# Side-chain recognition between a minibinder and a plasmid stabilization protein

The target is a plasmid stabilization system protein from Caulobacterales.

Target sequence: MMAATHFIAGDSPRAARKFQATIRALLARIGDFPNMGVERPDLVRSPFRVSTVQGFPYLAIYHPSPMPPRIARILHGTQDLATILQSLP

Starting binder: SNVSTSERIFIARVYLDELKDYVKKGRKYQAREYYENIRELAEEAYKTATPEQRKEIEEILREAEEAMKKL

Folding the sequences together gives this model.
């Protein structure tokens, strides 16, 4: 995700590291509480869930059933989420 | 699917951090599951990776292998 962290950081290594650490913390929480995210049938098919990324304008879309939970996409909230998420495998 | 190479590399890096933590805690089952997912992400990313991205993928895999040796 160096490209995605470039979106946030504008080539700032510190911001990129914070983003990576934030996603790691989110993944750990999802591992403990797979259903913490919300289903958004307006955006993505069941059983995918959506969680916010604290401190960043991003959403994590994940499948809660696998162990570890499968992060499918990490998308900026201004993107056309419904269109993008129609093609998830 | 439409998941970009850089996105796969990022997710693999996040999983690698979790792998290292589980290895430190001695949680062998969870560590192996993360390791398997890292390898899968790396294999998929490698198919479309640039030379620079391949270098990063290889580093992620090397770090994952080193972590697994500590179990």
């Amino acid at each position: 995700m160096m490209a995605a962290t470039h979106f946030i950081a504008g080539d700032s290594p510190r911001a990129a590291r914070k983003f990576q650490a934030t996603i790691r913390a989110l993944l750990a929480r999802i591992g403990d509480f797979p259903n913490m995210g919300v289903e958004r049938p307006d955006l993505v098919r069941s059983p995918f869930r959506v969680s916010t990324v604290q401190g960043f304008p991003y959403l994590a879309i994940y499948h809660p059933s696998p162990m570890p939970p499968r992060i499918a996409r990490i998308l900026h909230g201004t993107q056309d989420l419904a269109t993008i998420l129609q093609s998830l495998p | 699917s439409n998941v970009s190479t850089s996105e796969r590399i990022f997710i693999a890096r996040v999983y690698l951090d979790e792998l290292k933590d589980y290895v430190k805690k001695g949680r062998k089952y969870q560590a192996r599951e993360y390791y398997e997912n890292i390898r899968e992400l790396a294999e998929e990313a490698y198919k479309t990776a640039t030379p620079e991205q391949r270098k990063e993928i290889e580093e992620i895999l090397r770090e994952a292998e080193e972590a697994m040796k500590k179990l």

All structures and binding changes described here are computational predictions, not measurements.

## 1. V3->M + E33->G

This candidate is predicted to bind better than the starting binder and becomes the parent. In binder helix 1, V3 rests against target R73, whereas M3 only brushes I71, A72 and R73. Position 33, in helix 2, grazes target M67 and P68 before and after. Binder S1 gains hydrogen bonds to target R73 and S87, so the benefit may be indirect.

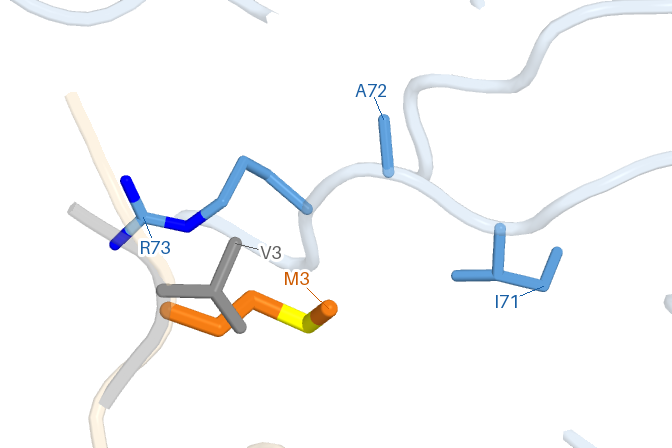
V3->M beside target I71, A72 and R73, with the old side chain gray, the new one orange and target residues blue. Throughout, dashed lines are the polar contacts of just the one model drawn; the discussion ignores those that don't recur across predictions.

## 2. F10->T + D21->F

Predicted affinity falls sharply. In the parent's helix 1, F10 nestles among target F19, Q20, I23 and I74, while D21 only skims R24. The candidate cannot be placed reliably on the target. Small, polar threonine probably fills the largely hydrophobic site poorly, though F21 may contribute.

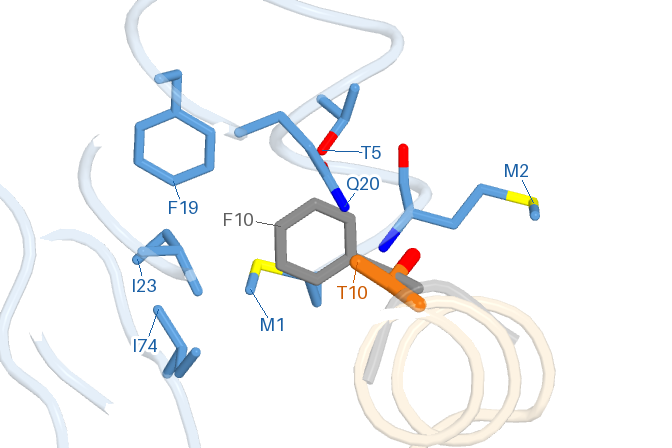
F10->T near target F19, Q20, I23 and I74.

## 3. I11->L + Y34->S

The pair underperforms the parent in silico. Leucine preserves the contact between helix 1 position 11 and target I71. In helix 2, Y34 lies against target L27 and P68, but serine scarcely reaches P68. Losing the ring's nonpolar surface is the likelier cause, although neither replacement is tested alone.

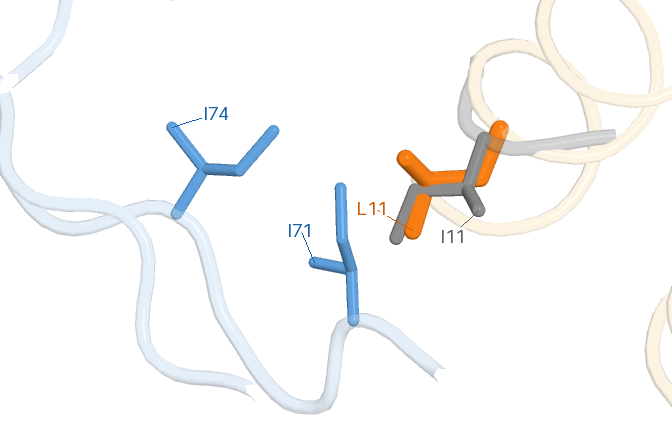
I11->L beside target I71 and I74.

## 4. R13->M + E56->L

This candidate is predicted to bind much worse. In helix 1, position 13 trades a glancing contact with target Q20 for packing against M2. In helix 3, L56 loosens the contact E56 makes with target A3. Binder E7 loses its hydrogen bond to the target I74 backbone, and binder F10 and V14 lose some packing, suggesting that helix 1 sits less well.

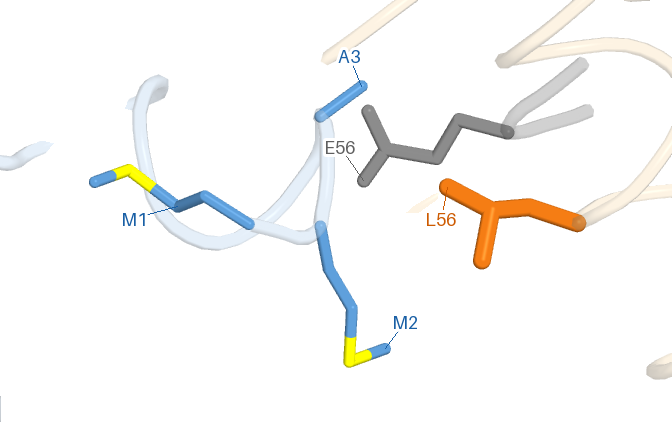
E56->L near target M1, M2 and A3.

## 5. M3->Q + V14->W

A steep fall in predicted affinity follows, with no dependable binding geometry. The parent's M3 makes only light contact, but V14, in helix 1, fits against the target helix at I23 and R24. Tryptophan may be too bulky for that space between helices.

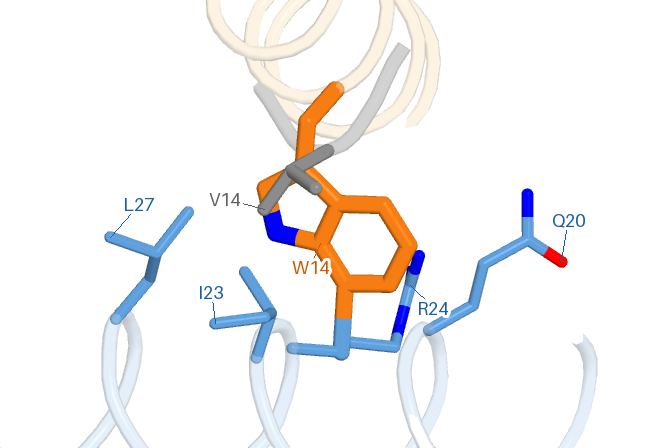
V14->W beside target Q20, I23, R24 and L27.

## 6. M3->F + F10->A

The candidate underperforms by a wide margin in silico, and its placement is uncertain. Alanine's methyl group is unlikely to bridge target F19, I23 and I74 as binder F10 does. A new ring at binder position 3 does not appear to compensate.

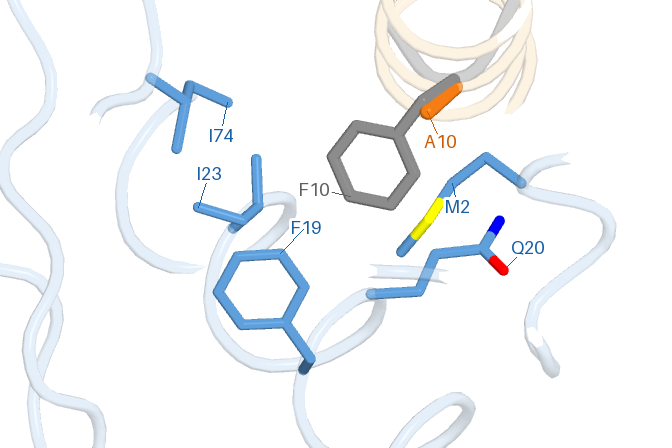
F10->A laid onto the parent's pose, near target F19, Q20, I23 and I74.

## 7. E7->F + N37->L

Binding is predicted to be far worse, and no trustworthy complex emerges. The parent's E7, in helix 1, forms a salt bridge with target R73 and a hydrogen bond to the I74 backbone. Phenylalanine can do neither, which plausibly explains the loss. Replacing N37, which meets target P68 from helix 2, may add to it.

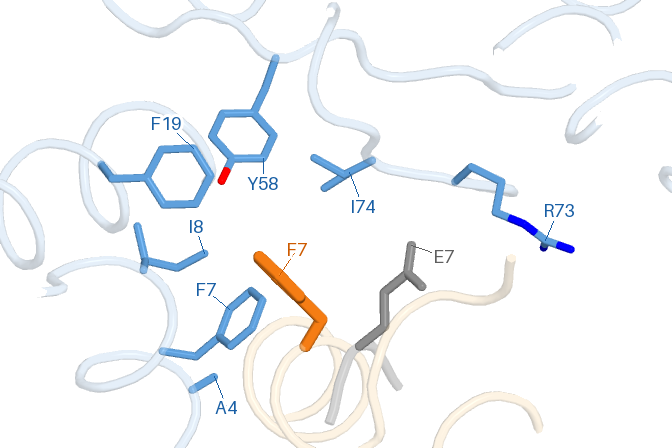
Binder E7->F among target F7, F19, Y58, R73 and I74.

## 8. F10->A + E18->A

Predicted affinity drops far below the parent's, leaving the binding mode unresolved. These helix 1 truncations remove both the F10 ring and the E18 carboxylate that pairs with target R24. The cost of lost packing cannot be separated from that of the lost salt bridge.

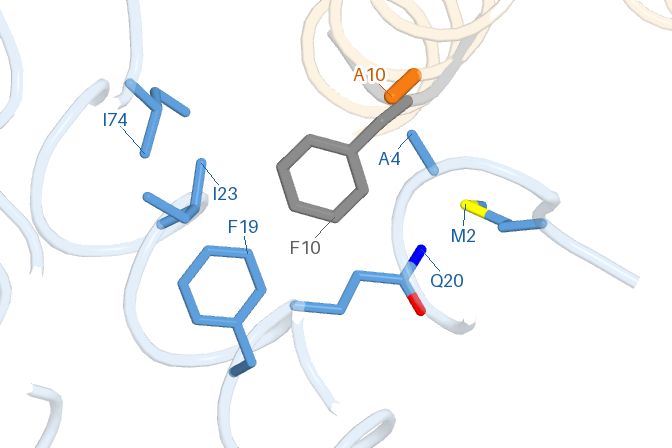
F10->A beside target F19, Q20, I23 and I74.

## 9. F10->A + V14->I

This combination is predicted to bind much worse and has no reliable pose. Isoleucine adds a carbon where V14 meets target I23 and R24, but that modest growth seems unable to replace an aromatic ring one helical turn away.

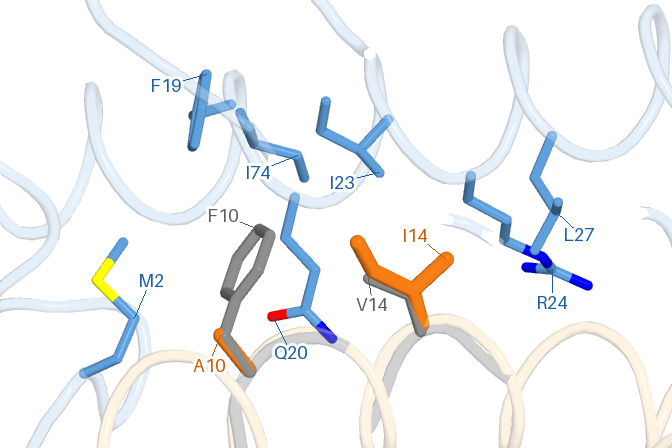
F10->A + V14->I laid onto the parent's pose, near target F19, I23, R24 and I74.

## 10. V14->F + E18->Y

In silico, the candidate greatly underperforms. Its contacts cannot be assigned, but in the parent both positions touch target R24. Paired aromatic rings could crowd the target helix, and neutral tyrosine cannot reproduce the salt bridge of binder E18.

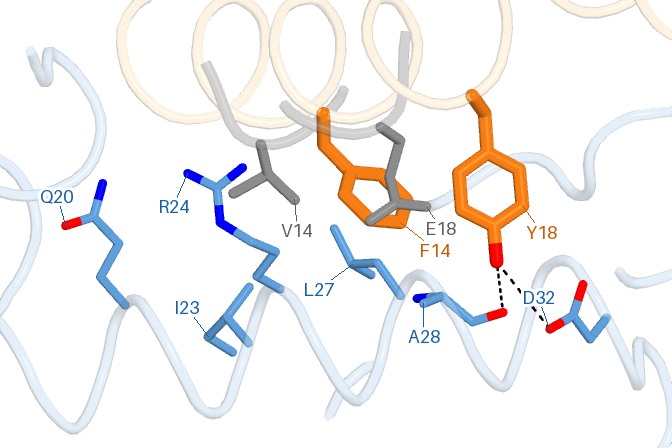
V14->F + E18->Y along target Q20, I23, R24 and L27.

## 11. S1->L + Y29->L

Predicted affinity falls. At the binder's N-terminus, S1 hydrogen-bonds to target R73 and, through its backbone, to I84 and S87; L1 instead leans on R73 and I84. In helix 2, L29 gives up the contact Y29 has with target M67. A new salt bridge from binder E40 to target R70 apparently does not offset these losses.

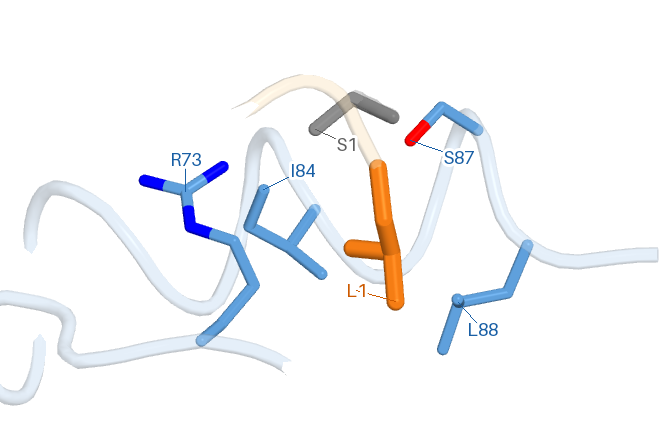
S1->L near target R73, I84, S87 and L88.

## 12. R13->N + G33->F

The pair is predicted to bind far worse, with no well-defined complex. In the parent, R13 only brushes target Q20, and G33 grazes M67 and P68, so lost contacts explain little. Phenylalanine might collide with that target loop where glycine leaves room.

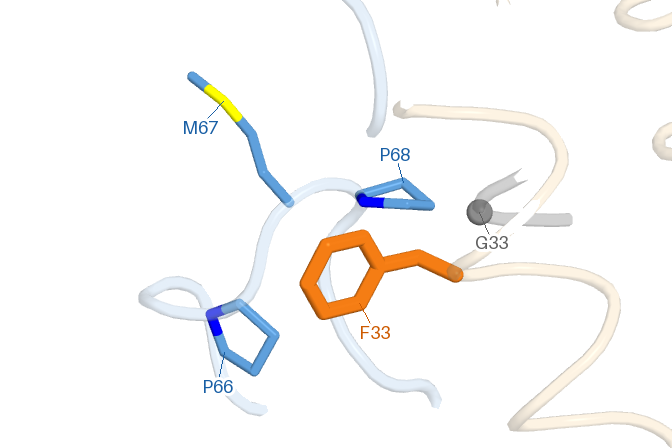
G33->F beside target P66, M67 and P68.

## 13. I11->Y + Q53->A

Predicted affinity falls heavily, and the binder's position becomes uncertain. Q53, in helix 3, has no persistent target contact, so suspicion rests on position 11. Tyrosine may not fit where isoleucine meets target I71.

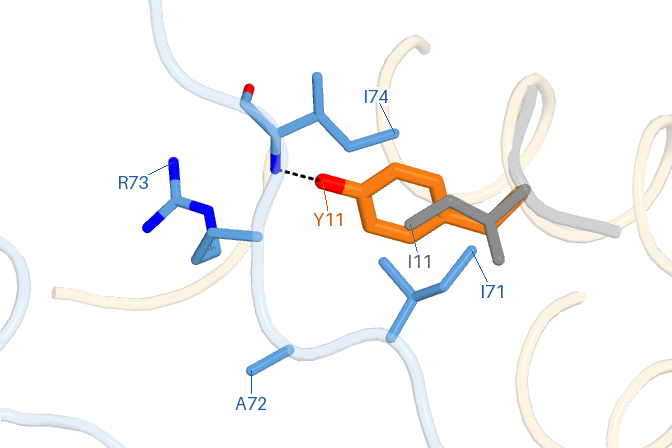
I11->Y near target I71, A72, R73 and I74.

## 14. F10->L + I11->V

This candidate underperforms severely in silico and yields no convincing pose. Both side chains stay hydrophobic but shrink. The surface formed by target F19, I23, I71 and I74 therefore seems to need matching size and shape as well as nonpolar character.

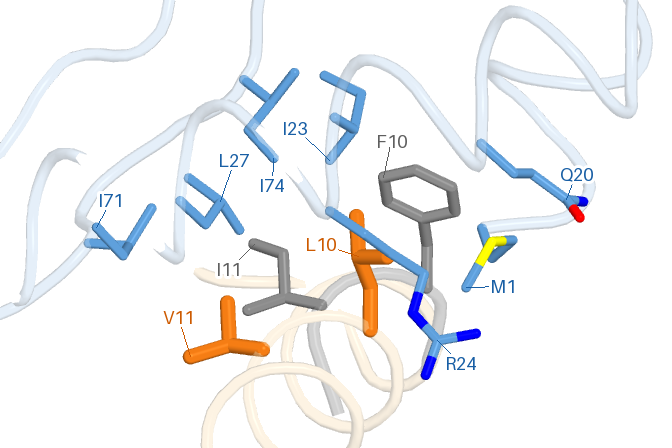
F10->L + I11->V among target Q20, I23, I71 and I74.

## 15. I11->D + E18->W

Much worse binding is predicted, without a reliable arrangement of the chains. Aspartate would put a charge beside nonpolar target I71, while tryptophan removes the charge that complements target R24. Either mismatch could be responsible.

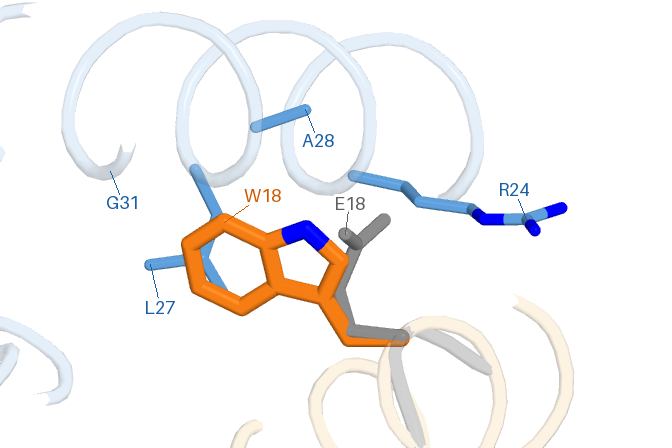
E18->W laid onto the parent's pose, near target R24, L27, A28 and G31.

## 16. M3->Y + N37->Y

Predicted affinity rises sharply, and this candidate becomes the parent. Y3 settles against target R73, which M3 only brushes. Y37 keeps the contact of N37 with target P68, adds a hydrogen bond to its backbone and extends to R70. Tyrosine may suit this loop because its ring can cover proline while its hydroxyl engages exposed backbone. The gain belongs to the pair, since neither replacement is isolated.

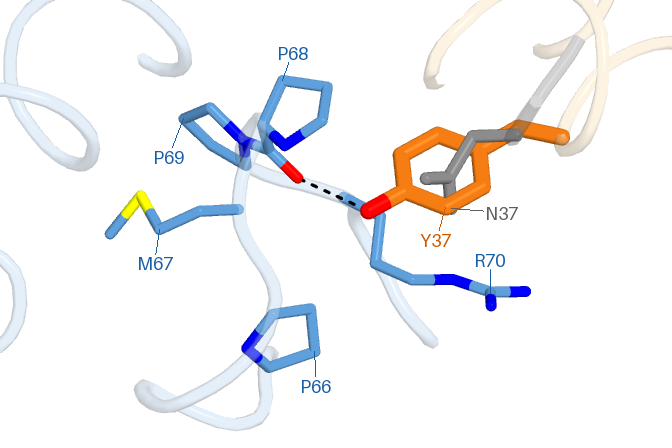
N37->Y beside target P66, M67, P68, P69 and R70.

## 17. S1->Y + S4->F

The candidate outperforms its parent in silico and is carried forward. Position 1 exchanges a hydrogen bond to target R73 for packing against H6. In helix 1, S4 has no lasting contact, whereas F4 lies against target R73. Binder Y3 leaves R73 for target F7 and L75 and hydrogen-bonds to the I74 backbone. Together, the rings appear to cover more of the target strand and its neighboring helix.

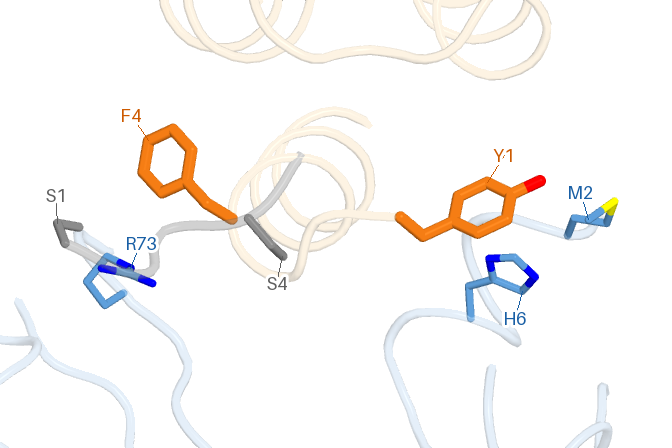
S1->Y + S4->F near target M2, H6 and R73, with the old binder laid onto the new pose.

## 18. V14->L + E18->T

This candidate is predicted to bind worse, so the parent stays. L14 retains valine's contacts with target Q20 and I23 and adds R24. T18 forfeits the salt bridge to R24 and only skims target L27. Binder D17 takes up a salt bridge with R24 but loses its hydrogen bond to target Q20. The extra packing seemingly fails to repay the altered polar network.

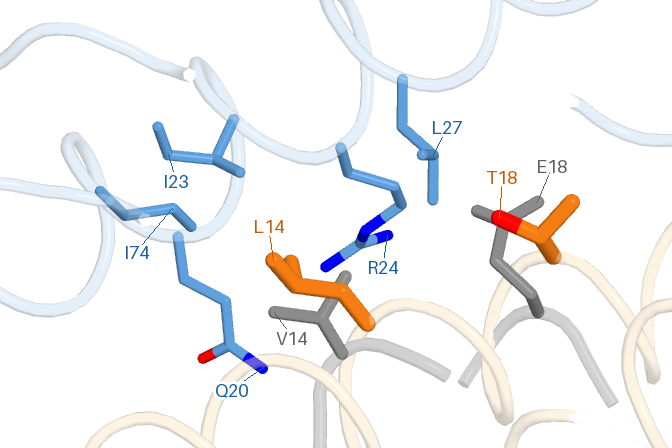
V14->L + E18->T near target Q20, I23, R24, L27 and I74.

## The resulting design

Candidate 17 ranks best overall and is predicted to bind far better than the start, from which it differs by S1->Y + V3->Y + S4->F + E33->G + N37->Y.

Final binder: YNYFTSERIFIARVYLDELKDYVKKGRKYQARGYYEYIRELAEEAYKTATPEQRKEIEEILREAEEAMKKL

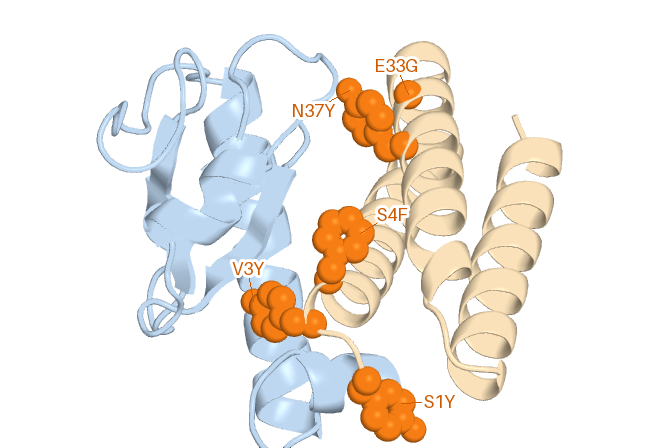
The final complex, with the target pale blue, the binder pale orange and side chains that differ from the start as orange spheres.

## What this target wants from a binder

The predictions favor a helix with a closely fitted hydrophobic center: phenylalanine at binder position 10, against target F7, F19, I23 and I74, supported by aliphatic residues at 11 and 14. Acidic residues flank it, with binder E7 pairing with target R73, and binder E18 and D21 with target R24.

Around this center they favor aromatic rings. Binder Y1, Y3 and F4 cover target H6, F7, R73 and L75, while binder Y15, Y29, Y34 and Y37 hydrogen-bond to the backbone of the target loop from M67 to I71.

Because replacements come in pairs, preferences at single positions remain inferences. With that caution, the predictions argue against shrinking binder F10 or Y34, placing large rings at 11, 14 or 33, putting a charge at 11, and removing the carboxylates at 7 and 18.